The target is a response regulatory domain-containing protein.

Target sequence: MTVLQDLRVLVVENDEMSAALLQMQLVHAGATVVGLAAGVAEALRLLEDSAPDVALLDYRLARNETSEPVAAALTARGVPFVLATGMLAEQLPESMLAGVLLVKPYLSADLSRALARAVGRSSAKA

Starting binder sequence: SELERLGRELARLSRKLMRLLRQLAQAVGAGDKRKAARTLSQLIDTIDQKVREIIDMMRVIAAQ

All structures and changes in binding described here are computational predictions, and none has been checked by measurement.

The first candidate carries Leu43→Val, in the binder's second helix, and predicted binding stays about the same. The binder cannot be placed reliably on the target with either residue, so there are no contacts to compare. The starting sequence remains the best design so far.

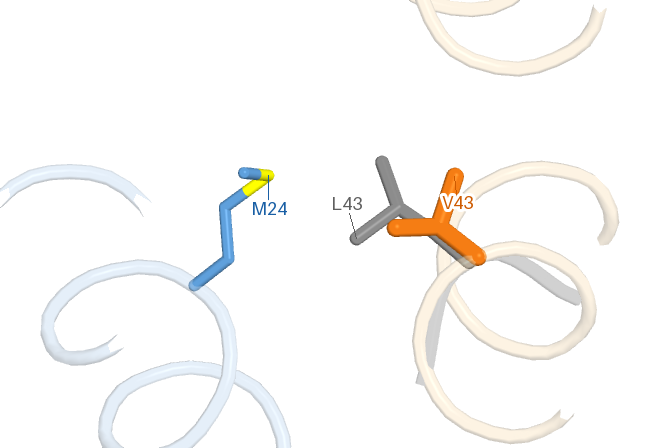
Binder Leu43→Val near target Met24, with the old side chain in gray, the new one in orange and the target in blue. Each close-up shows one of several predicted models, with close polar atoms joined by dashes; the text follows the consensus of the predictions, so the two can differ.

Ile44→His, one position along the same helix, is predicted to weaken binding. A branched hydrocarbon gives way to a polar ring, but neither version settles into a dependable pose, so contacts cannot explain the loss. The mutation is dropped.

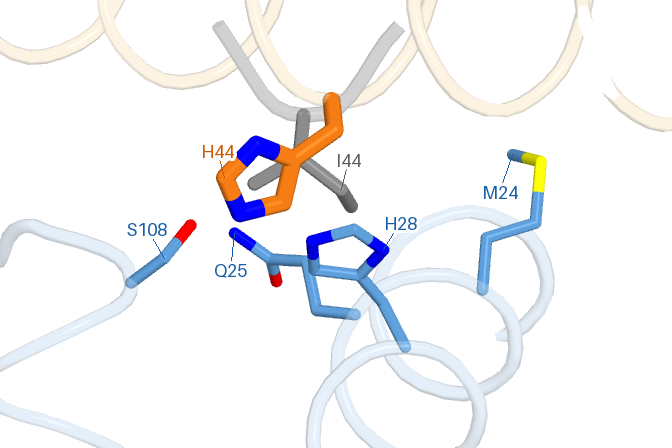
Binder Ile44→His, shown with target Met24, Gln25, His28 and Ser108.

Ile44→Val, at the same site, is predicted to strengthen binding. The binder now takes up a defined position, with its Val44 resting against Gln25 and His28 on a target helix. Valine keeps isoleucine's branched, nonpolar character but is one carbon smaller, which may let the helices sit together more comfortably. This candidate becomes the best design so far.

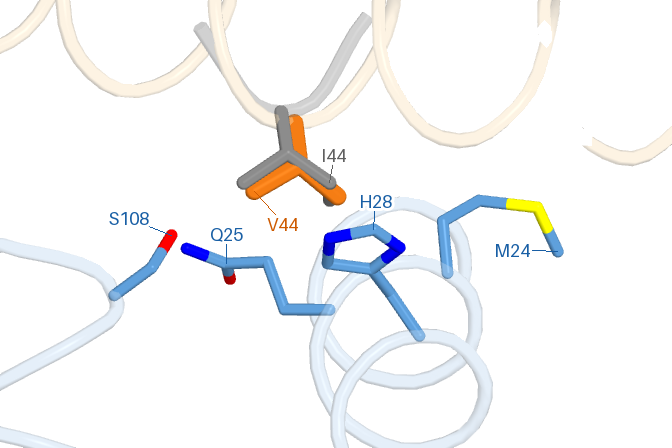
Binder Ile44→Val, shown with target Met24, Gln25, His28 and Ser108.

Leu40→Ser and Arg52→Val, both in the second helix, together weaken predicted binding sharply. Beforehand, binder Leu40 lies against target Met24, Val27 and His28, and binder Arg52 against target Leu107; afterward, the binder's placement is uncertain. Both replacements are shorter and could leave these surfaces uncovered, though their effects cannot be separated. Neither is kept.

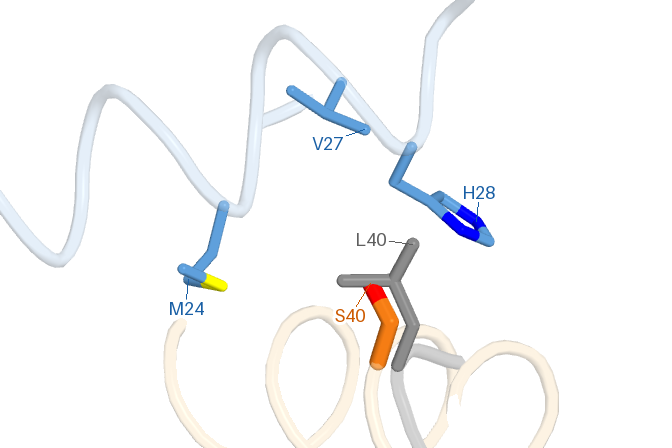
Binder Leu40→Ser beside target Met24, Val27 and His28.

The next candidate pairs Leu40→His with Ile55→His and is predicted to bind much more weakly. Polar rings replace nonpolar side chains at opposite ends of the second helix's contact face, where Leu40 meets target Met24, Val27 and His28, and Ile55 meets target Pro105. No reliable pose remains to show which change matters more, and both are discarded.

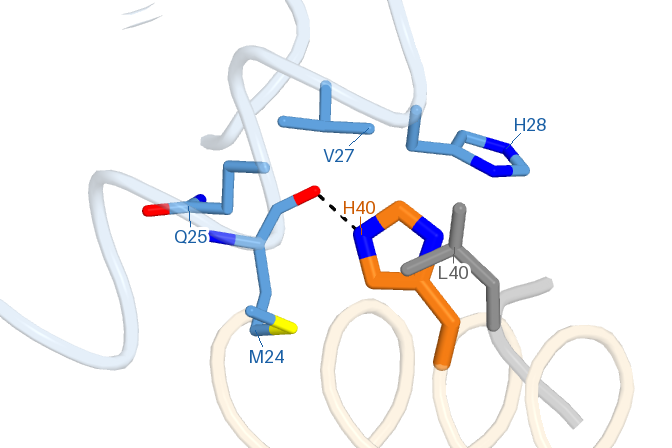
Binder Leu40→His with target Met24, Gln25, Val27 and His28.

With Val44→Leu and Ile55→Leu, again in the second helix, a large loss of binding is predicted. The earlier packing, Val44 on target Gln25 and His28 and Ile55 on target Pro105, gives way to a poorly defined complex. Both mutations preserve hydrophobicity, so size or branching is the likelier problem. Crowding at position 44 would fit valine's advantage over isoleucine, but Leu55 may also contribute. The pair is set aside.

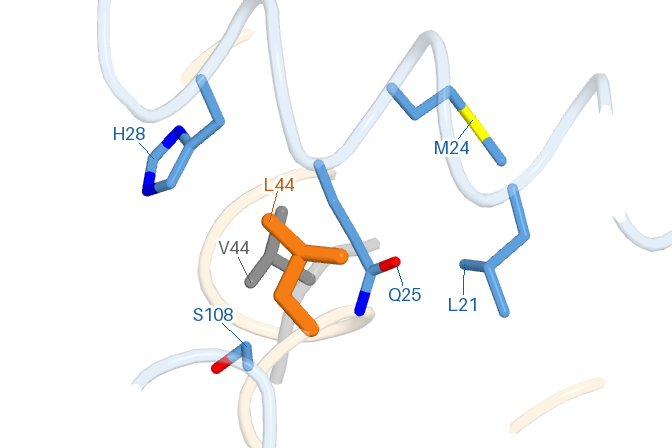
Binder Val44→Leu among target Leu21, Met24, Gln25, His28 and Ser108.

Leu43→Val returns, now in a binder carrying Val44, and is predicted to strengthen binding. Leu43 has no consistent contact with the target, whereas Val43 just grazes target Met24; meanwhile, binder Leu40 loses its contact with target Val27. These small shifts do not clearly explain the gain. The same mutation was neutral in the starting sequence, which suggests that its value depends on the neighboring residue. The best design so far now has both Val43 and Val44.

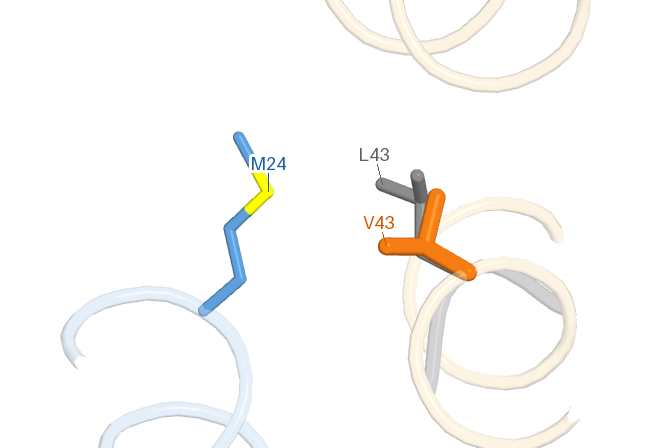
Binder Leu43→Val next to target Met24.

Leu40→His, on its own, leaves predicted binding essentially unchanged. Where leucine packs against target Met24 and His28, histidine forms a hydrogen bond to the backbone of target Met24 and leans on target Val27. Binder Val44 also loses touch with target Gln25, so gains and losses may cancel. This tolerance points toward His55 as the trouble in the earlier histidine pair, although that candidate also lacked Val43. Leu40 is retained.

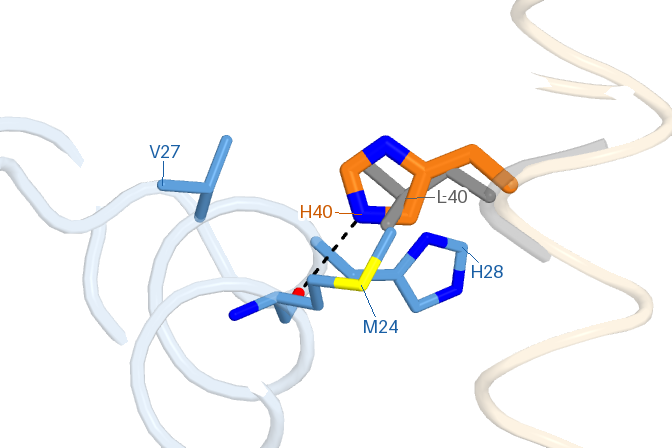
Binder Leu40→His beside target Met24, Val27 and His28.

Asp48→Leu, midway along the second helix, is predicted to weaken binding greatly. The aspartate sits against target Leu107 and Ser108 and forms hydrogen bonds with both the backbone and the side chain of that serine. Leucine has a similar branched outline but no side-chain atoms that can accept such bonds, and the binder no longer docks in a clear position. The polar contact probably helps fix its alignment, and Asp48 stays.

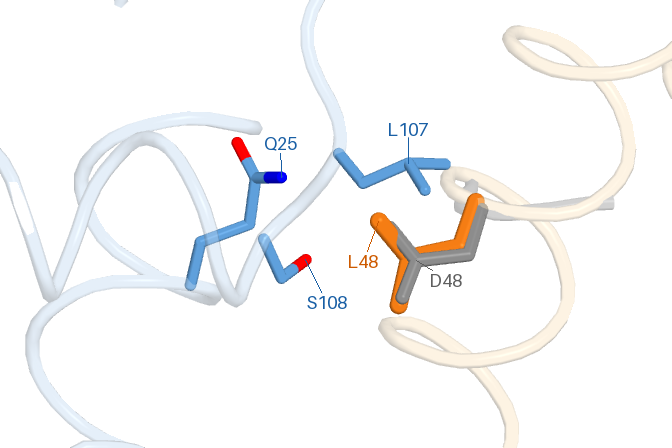
Binder Asp48→Leu, laid onto the earlier design's pose, with target Gln25, Leu107 and Ser108.

Leu24→His in the binder's first helix and Met58→Trp near the end of its second are together predicted to strengthen binding greatly. Binder His24 lies against target Met24, as the leucine did, while Trp58 gives up methionine's contact with target Pro105 and finds no lasting partner on the target. The new contacts appear elsewhere: binder Leu21 meets target Leu21, binder Ser41 forms a hydrogen bond with target His28, and binder Val43 settles onto target Met24. This suggests a better seating of the binder along the target helix, though neither mutation can be credited alone. Both enter the best design so far.

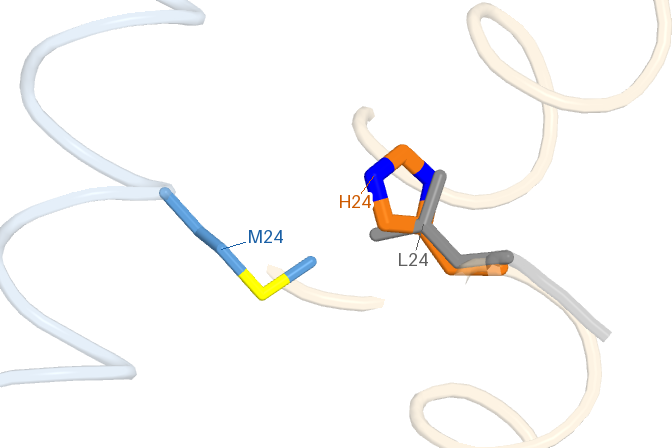
Binder Leu24→His next to target Met24.

Predicted binding falls steeply with the pair Leu17→Tyr and Leu40→Tyr. Binder Leu17, in the first helix, only brushes target Leu21, while Leu40, in the second, rests on target Met24 and His28. With the tyrosines in place, the complex has no trustworthy arrangement. Their bulky, hydroxyl-bearing rings may be hard to accommodate at either site or at both, and the leucines are kept.

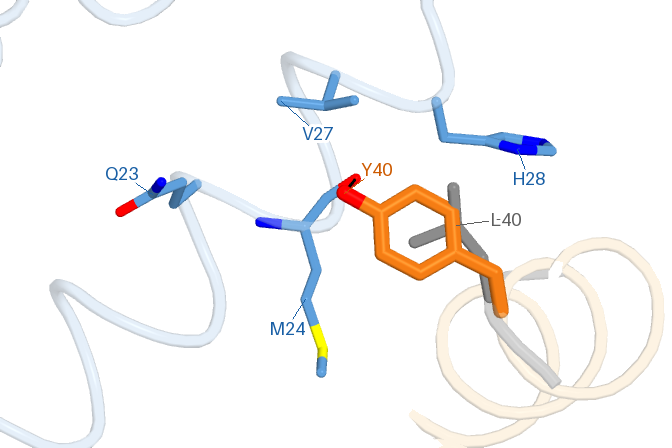
Binder Leu40→Tyr with target Gln23, Met24, Val27 and His28.

Lys50→Met, in the second helix, makes no appreciable difference to predicted binding. Neither side chain keeps contact with the target, which may be why removing the charge matters little. The hydrogen bond from binder Ser41 to target His28 disappears without evident cost, so that bond seems dispensable. The best design so far is unchanged.

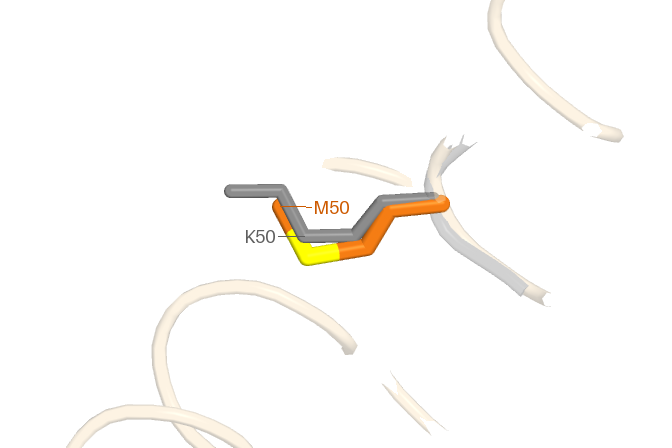
Binder Lys50→Met, with no target residue close enough to be drawn.

Combining Leu21→Phe in the binder's first helix with Leu40→Phe in its second is predicted to weaken binding. Phe21 keeps leucine's contacts with target Met17, Leu21 and Met24 and adds target Ala20. Phe40 keeps target Met24 and His28 and adds target Val27. However, binder Val44 parts from target Gln25, and binder Ser41 loses its hydrogen bond. The larger rings may reach more surface at the expense of the fit nearby. Neither is carried forward.

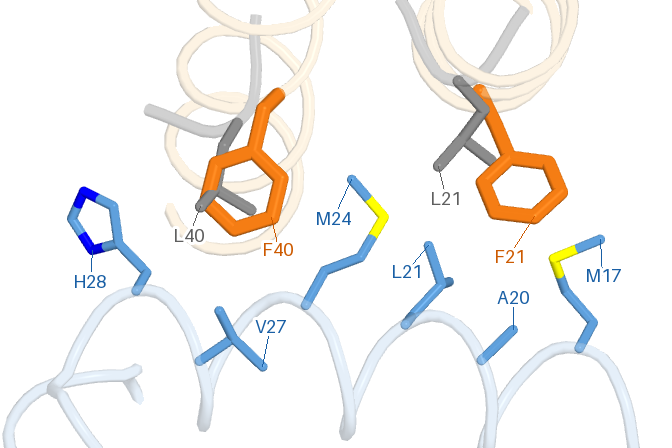
Binder Leu21→Phe and Leu40→Phe with target Met17, Ala20, Leu21, Met24, Val27 and His28.

For Leu40→Lys with Val44→Arg, the prediction is far weaker binding. The original residues, a turn apart on the second helix, cover target Met24, Gln25 and His28 between them, whereas the new candidate has no well-defined position. Long, positively charged side chains are probably costly to bury here, and arginine may also crowd a site that suits valine. Both mutations are dropped.

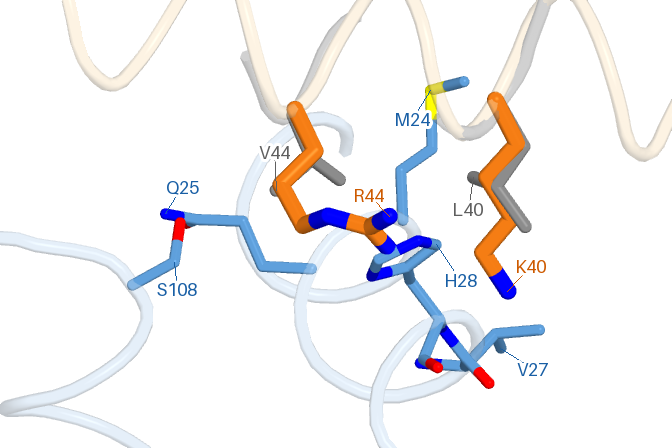
Binder Val44→Arg and Leu40→Lys, laid onto the earlier design's pose, with target Met24, Gln25, Val27, His28 and Ser108.

Leu17→Phe, in the first helix, weakens predicted binding. The ring turns a glancing contact with target Leu21 into real packing, and binder Ile55 gains contact with target Pro105. At the same time, binder Leu21 loses its contact with target Leu21. The phenylalanine may be displacing a neighbor that fits this hydrophobic patch better, and Leu17 stays.

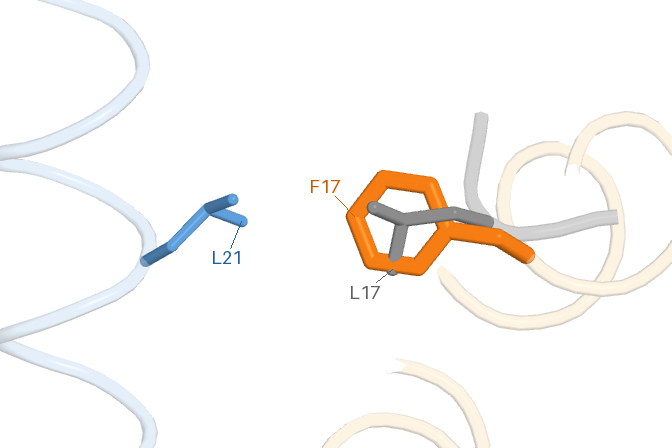
Binder Leu17→Phe next to target Leu21.

After Ile54→Leu, late in the second helix, binding is predicted to be much as before. Isoleucine only skims target Pro105, and leucine makes no persistent target contact. Swapping these isomers at the edge of the interface apparently matters little, and the best design so far keeps Ile54.

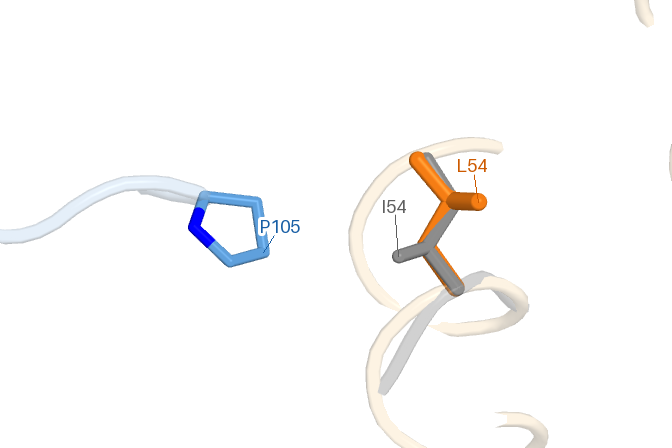
Binder Ile54→Leu near target Pro105.

Asp48→Met brings a large predicted weakening of binding. The aspartate's packing against target Leu107 and Ser108, and its hydrogen bonds to the serine, are replaced by an uncertain pose. Flexible methionine fares as poorly as leucine at this second-helix site, which supports the inference that it needs a hydrogen-bond acceptor such as the carboxylate. Asp48 is retained.

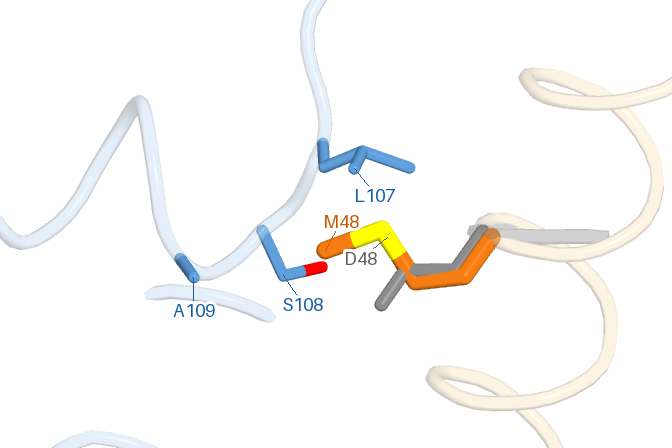
Binder Asp48→Met, laid onto the earlier design's pose, with target Leu107, Ser108 and Ala109.

The candidate with Leu40→Val is predicted to bind more weakly. Valine still touches target Met24 but lacks leucine's contact with target His28, and binder Ser41 no longer bonds to that histidine. Since the same bond vanished harmlessly with Lys50→Met, valine's shorter reach is the more plausible cause. The mutation is not kept.

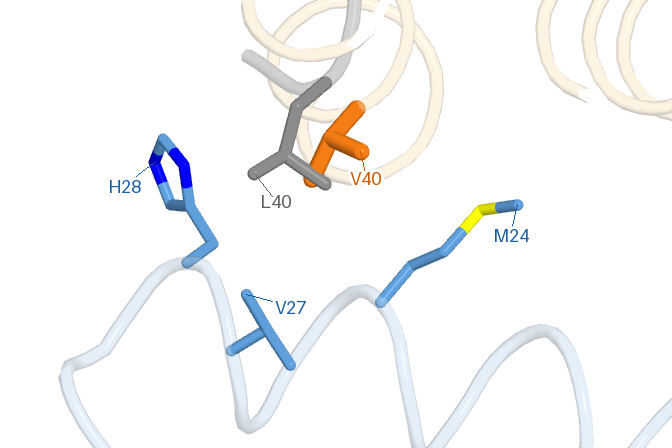
Binder Leu40→Val beside target Met24, Val27 and His28.

Val51→Tyr, in the second helix, is predicted to weaken binding severely. Valine nestles against the target loop formed by Pro105, Tyr106 and Leu107, while tyrosine contacts only target Tyr106. The large ring probably cannot follow the contour of the loop as the compact side chain does. Val51 stays.

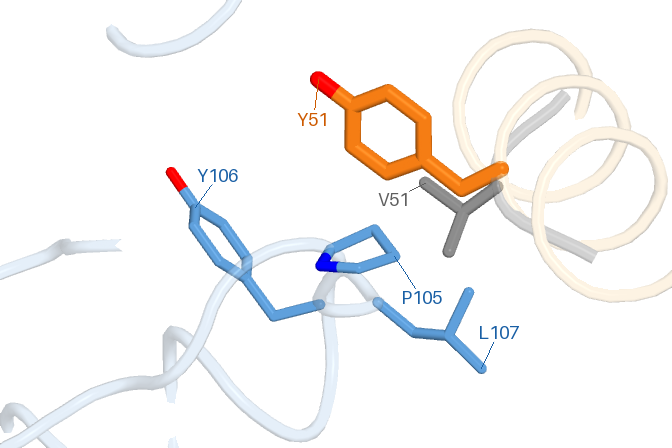
Binder Val51→Tyr with target Pro105, Tyr106 and Leu107.

The best design overall carries Leu24→His, Leu43→Val, Ile44→Val and Met58→Trp. It is predicted to bind far more strongly than the starting sequence, and its interface is modelled with confidence.

Final binder sequence: SELERLGRELARLSRKLMRLLRQHAQAVGAGDKRKAARTLSQVVDTIDQKVREIIDMWRVIAAQ

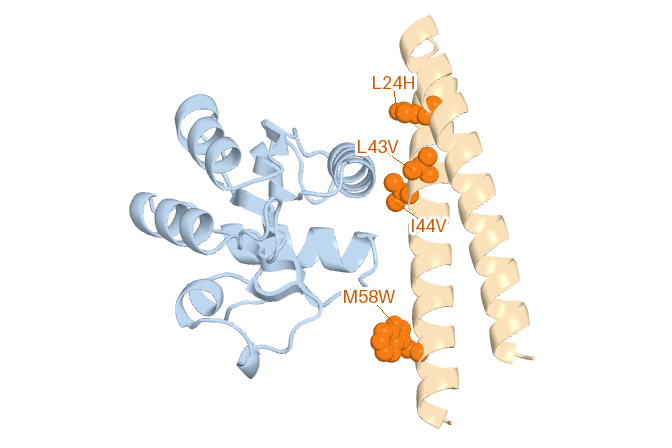
The whole final complex, with the target in pale blue, the binder in pale orange and the side chains that differ from the start as orange spheres.

Against this target, the predictions favor a closely fitted, mostly nonpolar face with a polar anchor. The anchor is binder Asp48, which forms hydrogen bonds with target Ser108 and tolerates neither hydrophobic replacement tried. Beside it, compact binder Val51 fits the target loop from Pro105 to Leu107, and binder Arg52, never changed alone, lies against target Leu107.

Along the target helix, the predictions favor a small branched residue at binder position 44, where valine faces target Gln25 and His28, together with valine at binder position 43 against target Met24. Binder position 40 appears to need moderate reach: leucine serves, histidine does about as well, and valine falls short. Binder Leu21 covers target Met17, Leu21 and Met24, and binder Ile47 covers target Leu21 and Gln25. Binder His24 also meets target Met24, though its predicted benefit is seen only in combination with Trp58, and the hydrogen bond from binder Ser41 looks optional.

The predictions argue against removing the polar anchor, enlarging binder Val44, placing positive charges at binder positions 40 and 44 together, and introducing large aromatic rings at binder position 17, at 51, or at 21 and 40 together. Touching more of the target does not by itself improve predicted binding, and the favored side chains are those that appear to fit without crowding their neighbors.